# Designing a minibinder against a Poribacteria DUF5615 domain-containing protein

Target sequence: MRPRFLLDEDMDPEVRVHLQKKQPKIEVLVIGDPGVPPKSTPDPIILEWIERNNYILVTNNRKTMPGHFENHLKTGGHVPGILIFRKKYAIRPILEMLEIIWAASDAEEYRNKIEYLPL

Starting binder sequence: NEKQIALDARREIIKLLYEIKLSSDKLKVFAEVIEKNGGKSSLELVRLELEAIKNIASAKKKIEELYKEYAGNPDMKEKAEVFKELVKEN

This is the structural model for those sequences.
């Protein structure tokens, strides 16, 4: 099963545009889309949403997301996965990391984990 | 524990694929710099180009070695064509 990505609010929205232009089969949603958590949704609520909808969260939030993830697990939750960039990257490296992850991984590999990018 | 060994090897191949893409991007940038400089290069730029080429070749070789080492593993076979295609693209 292929990874499905939810781009956090702190991600450049052009990432989705370029990913889907190159590989239309990649399922990508963006915070703020219809039927997706709106902008400024608290992280704990985003984690509940990805749990229900089976999306891997992609984010730059290195500072507070790990704490929210740990708390979510402690309270009996789970996540399909969380990918956190180690630093701010230009768009091309971001696209390349996500394209490779989509093509070469199964979504299950990321279950109940934070992975820092690049892997 | 054969599944976990395959997953670890697949994760290493993913890392190597990204190294290849990164070095390939550097070569594209260097080619653009040379073109903007009237086709003229420099000793330093040549050294950087050679380093990127060596990194690509080394990473491709390591991917081939990992694939060969675990070729009989079903979880490695599952991704074999994907890995081969991704190596070709770079």

Every structure here is a model, and every statement about binding is a prediction drawn from the modeled interface, not a measurement.

## R11P, K21Y and D25Y

The R11P/K21Y/D25Y variant is predicted to be a much weaker binder than the starting design, our initial template, and has no reliable bound model. In the template's helix 1, R11 forms salt bridges with target E109 and E115, K21 rests against target E96, and D25 pairs with target R92. All three charges disappear, and proline may also distort the helix.

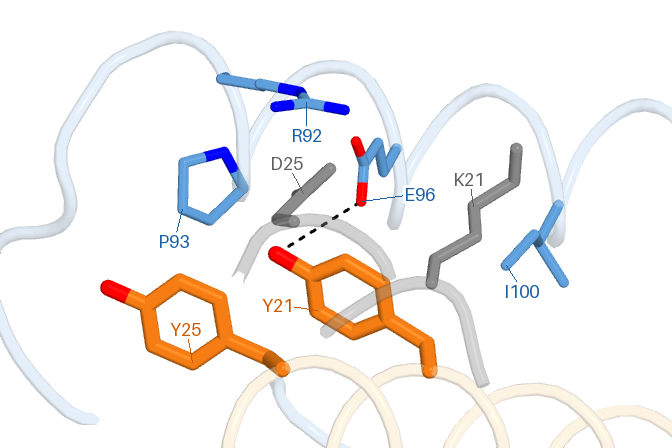
K21Y and D25Y beside target R92, E96 and I100, with old side chains in gray, new ones in orange and target residues in blue. Each close-up shows one of several predicted models, with close polar atoms joined by dashes; the discussion ignores those that don't recur across predictions.

## L7Y, R11V and K79R

Together, L7Y, R11V and K79R are expected to weaken binding sharply, and their placement on the target is uncertain. Valine cannot make binder R11's salt bridges, and tyrosine adds bulk where binder L7 meets target E109. On helix 3, arginine keeps the charge that pairs binder K79 with target D106, but its own effect cannot be separated.

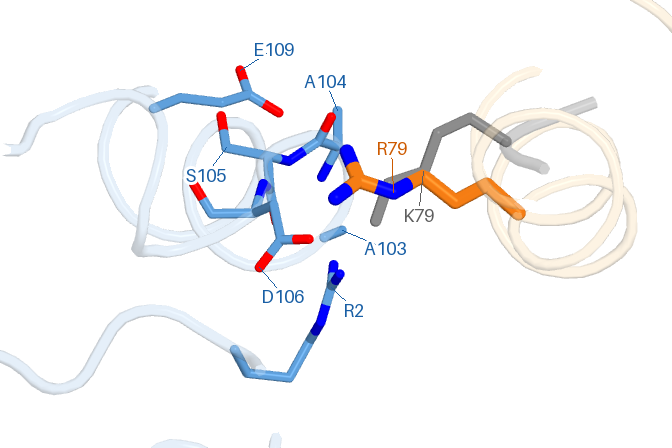
K79R near target R2, A104 and D106.

## D25Y, E78K and K79I

The predicted effect of D25Y, E78K and K79I on binding is strongly unfavorable, with no dependable pose. E78K could relieve repulsion from target D106. However, the other substitutions remove the charges that pair with target R92 and D106, which may outweigh any relief.

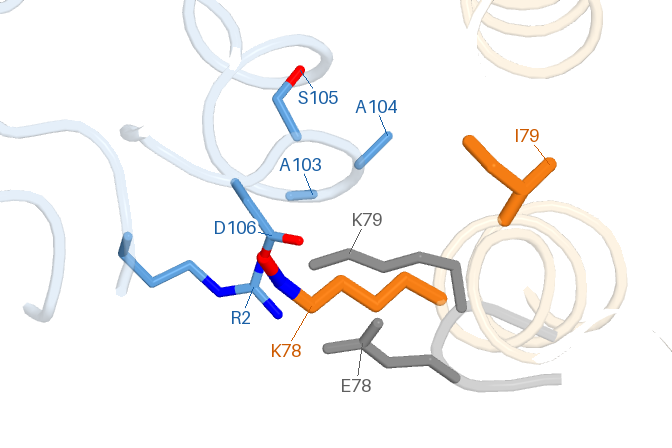
K79I and E78K near target R2, A104 and D106.

## R11Y, Y18K and K79R

The short version for R11Y, Y18K and K79R: likely much worse binding. No convincing complex emerges. Binder Y18 lies on target M97, I100 and P118, a nonpolar patch that should suit lysine poorly, while R11Y gives up the charge facing target E109 and E115.

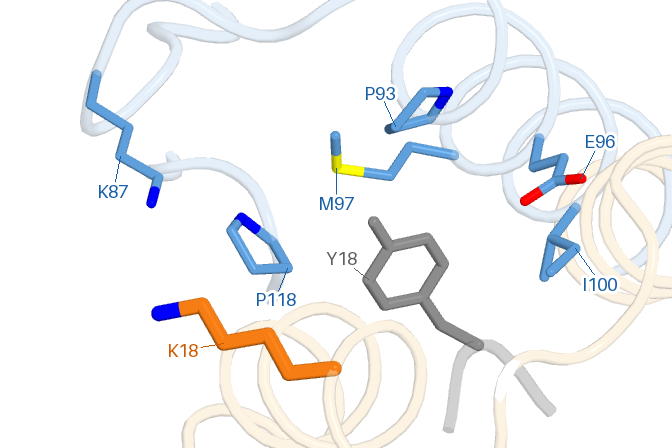
Y18K near target M97, I100 and P118, with the variant overlaid on the template's pose.

## Y18F, K21Q and F83W

The Y18F/K21Q/F83W variant is likely to bind the target more avidly than the template. Binder F18 keeps tyrosine's contacts and also reaches target I101, L117 and L119, suggesting that the ring settles better into this hydrophobic patch without its hydroxyl. Binder Q21 touches target I100 as well as E96, and sheds lysine's proximity to target K22. Binder W83 adds a hydrogen bond to the backbone of target A104. Any of these could contribute, and all three carry forward as the new template.

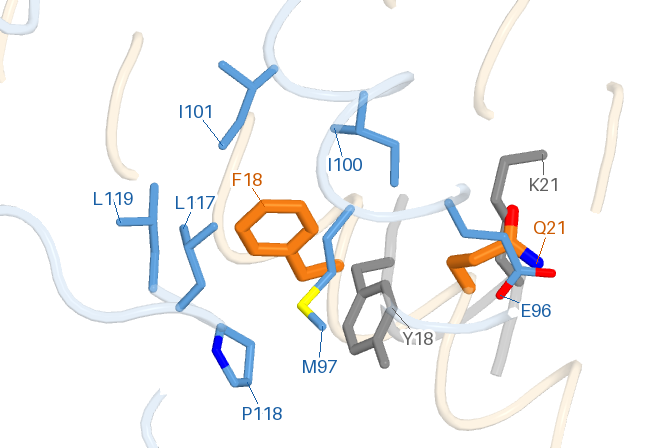
Y18F and K21Q among target E96, M97, I100, I101, L117, P118 and L119.

## Q21K, V82S and W83F

With Q21K, V82S and W83F, the design is predicted to be a far weaker binder than the template. Binder K21 keeps glutamine's contacts, but F83 cannot donate the hydrogen bond to target A104. Binder S82 only grazes target A103, where valine sits snugly. Losing that nonpolar contact is a plausible cost, though it is not tested alone.

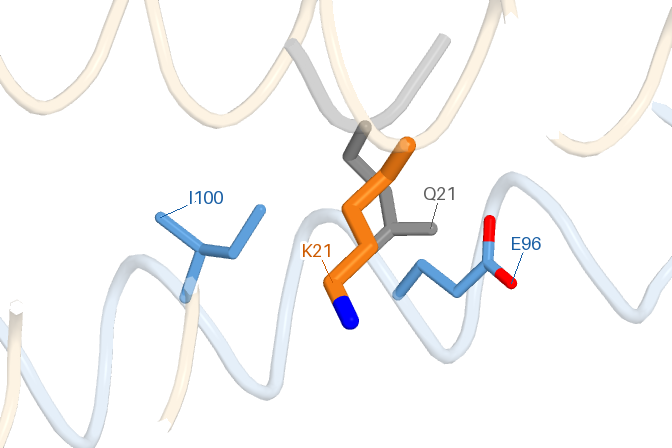
Q21K beside target E96 and I100.

## K15E, D25L and V82Y

K15E, D25L and V82Y are expected to weaken binding greatly. Binder E15 still touches target L119, while L25 trades the salt bridge to target R92 for nonpolar contact with R92 and P93. Binder Y82 stays on target A103, but neighboring W83 loses both its hydrogen bond and its packing with target A104. The larger ring may be pushing helix 3 away.

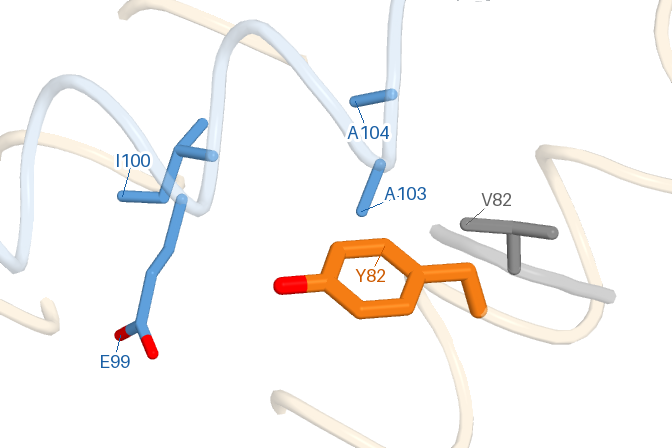
V82Y near target I100, A103 and A104.

## L7N, L17W and E78H

For L7N, L17W and E78H, the predicted effect is very unfavorable, and the binder has no well-defined position. Binder L17 already meets target I100, so tryptophan may be too large. Asparagine offers less nonpolar surface to target E109, and removing binder E78's charge near target D106 does not rescue the combination.

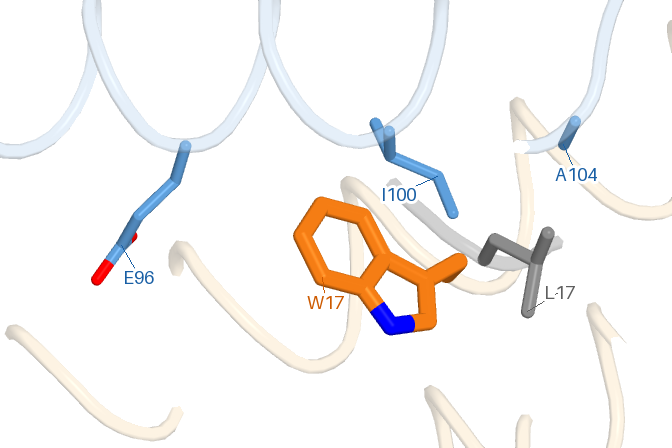
L17W near target E96, I100 and A104.

## R10M, F18Y and L86Q

In short, R10M, F18Y and L86Q likely mean much worse binding, with no trustworthy pose. Methionine cannot replace binder R10's salt bridges to target D106 and E109. The other substitutions put polar groups against the hydrophobic patch around target M97 and beside target A104. The starting design docks with Y18, so the hydroxyl alone seems unlikely to explain the result.

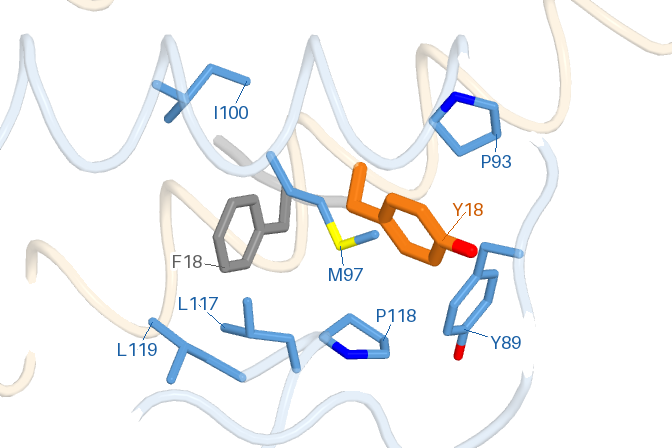
F18Y among target M97, I100, L117, P118 and L119.

## L7I, Q21N and L86V

The L7I/Q21N/L86V variant is likely to bind far less avidly than the template. Although these substitutions look conservative, the pose shifts. Binder I7 leaves target E109 and just brushes K113, binder N21 and V86 make no consistent contact, and binder R10 loses its salt bridge to target D106. Reach and branching may matter as much as chemical class.

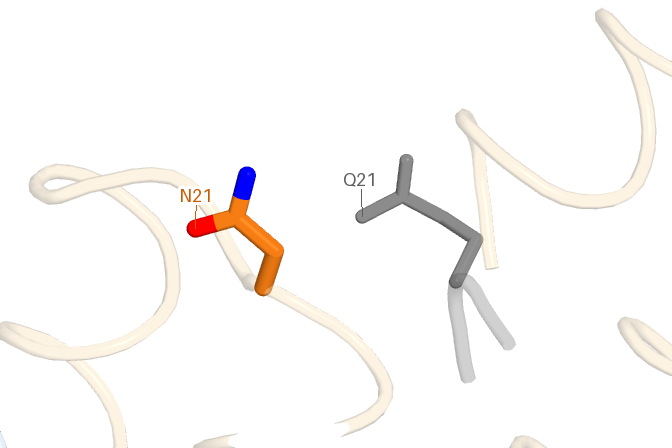
Q21N, with the template overlaid on the new pose and no target residue near enough to draw.

## L7M, K15E and K79Q

The L7M/K15E/K79Q design is modeled as a much weaker binder, without a reliable docking arrangement. Glutamine removes the charge pairing binder K79 with target D106. K15E puts an acid beside target L119, on a face already rich in acidic residues. Both could hurt, and the part played by methionine is unknown.

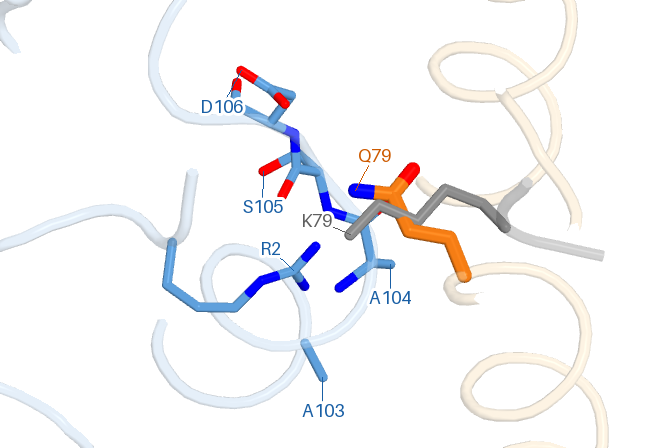
K79Q near target R2, A104, S105 and D106.

## Q21K, A71S and K79F

Q21K, A71S and K79F are expected to weaken binding. Binder K21 keeps glutamine's contacts, and binder position 71, in a loop, makes no steady contact with either side chain. Binder F79 lies against target R2, A104, S105 and D106 but cannot form lysine's salt bridge, and binder W83 loses its hydrogen bond. The added packing apparently does not repay these polar interactions.

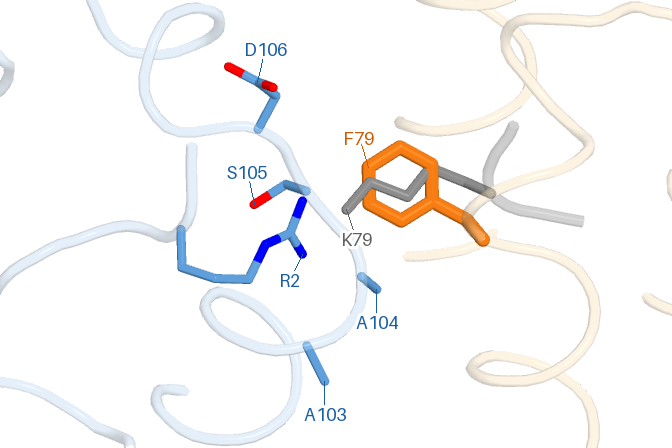
K79F against target R2, A104, S105 and D106.

## R10A, K15R and D25V

The predicted effect of R10A, K15R and D25V is strongly unfavorable, and the complex cannot be modeled with confidence. K15R preserves its charge, but the other substitutions remove salt bridges at both ends of helix 1's contact surface: to target D106 and E109, and to target R92. Valine also tends to destabilize helices.

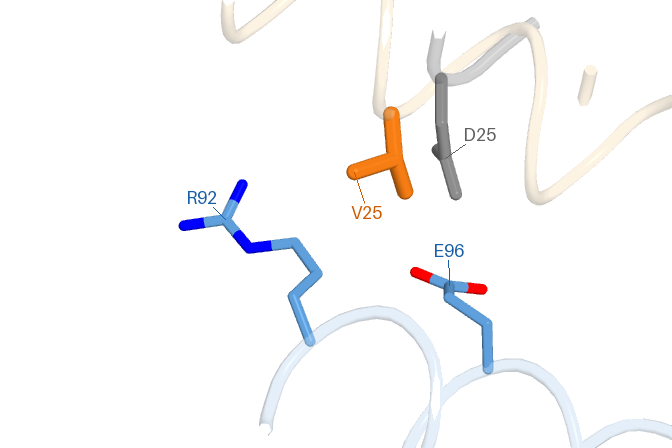
D25V near target R92 and E96.

## I14Y, D25H and K79F

The outlook for I14Y, D25H and K79F: likely far worse binding, with no settled pose. Binder I14 fits between target A104, S105 and L119, where tyrosine may lack room. The other substitutions give up the charge pairs with target R92 and D106.

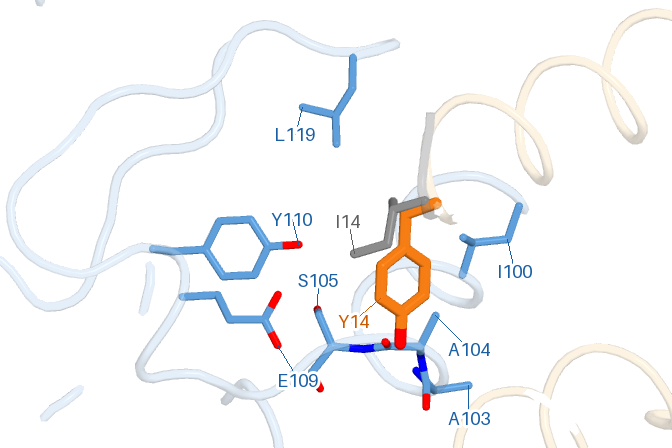
I14Y near target I100, A104, S105 and L119, with the variant overlaid on the template's pose.

## R11E, Q21L and D25E

The R11E/Q21L/D25E variant is likely to bind much less avidly than the template, and its placement is unresolved. Reversing binder R11's charge should turn attraction to target E115 into repulsion. Binder L21 offers no polar group to target E96, and the longer binder E25 could bring its charge closer to that same glutamate.

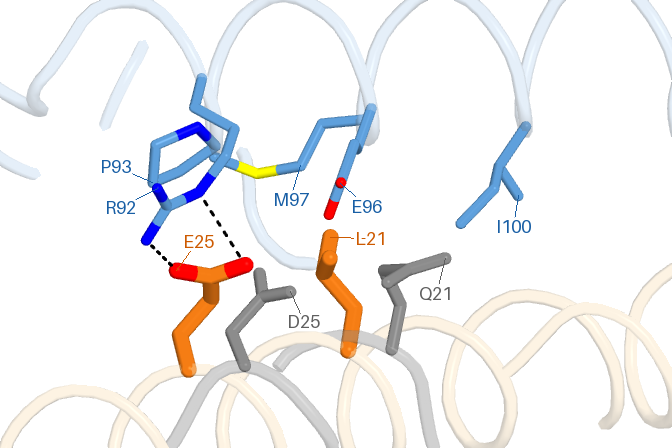
Q21L and D25E near target R92, E96 and I100.

## Q21K, E69K and W83F

The Q21K/E69K/W83F design is predicted to be a stronger binder than the template. Binder K21 touches target E96, and F83 stays on target A104 without the hydrogen bond. Binder I14 gains contact with target I100, and V82 with target A104. Binder position 69, on helix 2, has no steady target contact before or after, so the contacts do not clearly explain the gain.

Q21K and W83F fare far worse when combined with V82S. This suggests that V82 matters, that K69 helps indirectly, perhaps through overall charge, or both. All three substitutions carry forward into the template.

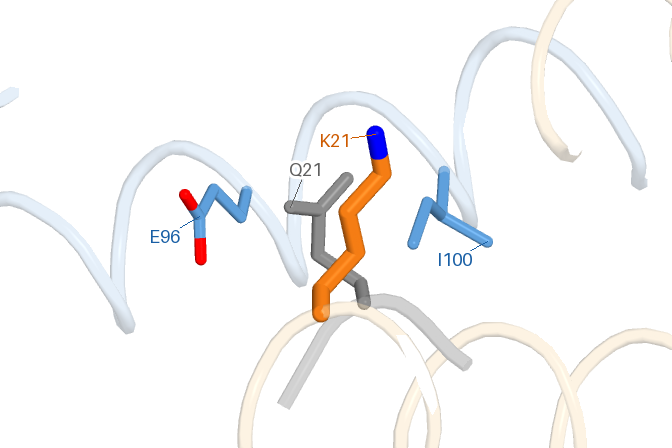
Q21K beside target E96 and I100.

## R10K, R11E and F83S

R10K, R11E and F83S are expected to weaken binding substantially. Binder K10 preserves both salt bridges, to target D106 and E109. Binder E11, however, faces target E115 with a like charge, and S83 no longer reaches target A104. These two changes are the likelier causes.

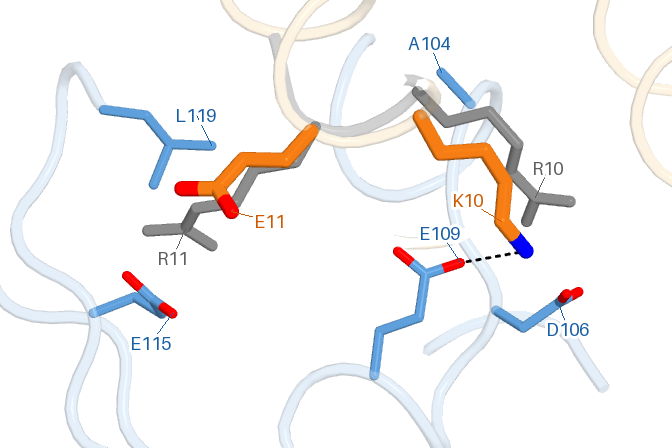
R10K and R11E near target D106, E109, E115 and L119.

## L7N, I14H and D25E

The predicted effect of L7N, I14H and D25E is highly unfavorable, with no credible bound model. Histidine puts a polar ring where binder I14 meets target I100, A104 and L119, probably a poor match. Asparagine shortens the side chain facing target E109, and glutamate lengthens the acid near target E96.

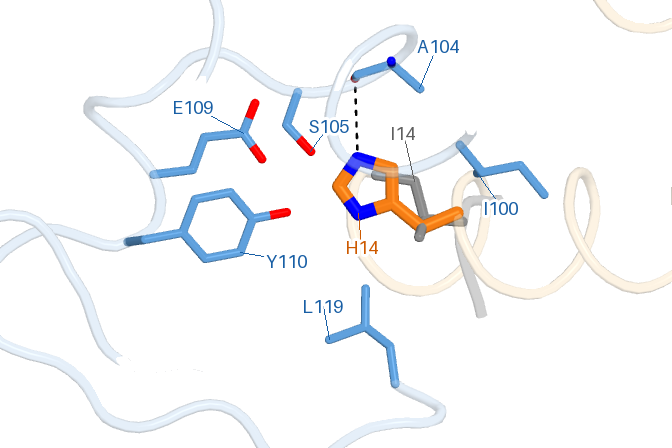
I14H near target I100, A104 and L119.

## The resulting design

The best design overall comes from Q21K, E69K and W83F. It has a confidently modeled interface and is predicted to bind far better than the start. Because binder positions 21 and 83 have reverted, it differs from the start only by Y18F and E69K.

Final binder sequence: NEKQIALDARREIIKLLFEIKLSSDKLKVFAEVIEKNGGKSSLELVRLELEAIKNIASAKKKIEELYKKYAGNPDMKEKAEVFKELVKEN

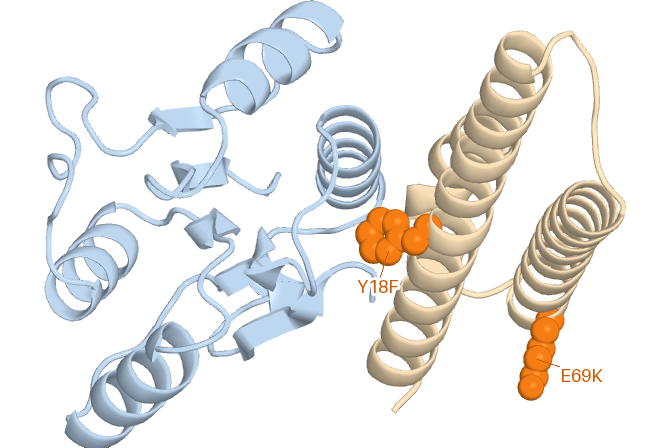
The final complex, with the target in pale blue, the binder in pale orange and side chains that differ from the start as orange spheres.

## What the predictions favor

The predictions favor a hydrophobic center on binder helix 1. F18 covers target M97, I100, I101 and L117 through L119, flanked by aliphatic I14 and L17. On binder helix 3, V82, F83 and L86 supply nonpolar contact with target I100, A103 and A104.

Around that center, they favor positive side chains facing the target's acids: binder R10 toward D106 and E109, R11 toward E115, and K79 toward D106. Binder K21 lies by target E96, though glutamine also appears in an improved design. Binder L7 and D25 are best retained, since every design replacing either fares far worse. Binder K69 is worth keeping, although its role is unexplained.

The changes to avoid are removing or reversing those positive charges, crowding binder positions 14, 17 or 82 with large rings, and placing polar side chains on the nonpolar contacts. Every design combines several substitutions, so these preferences remain inferences.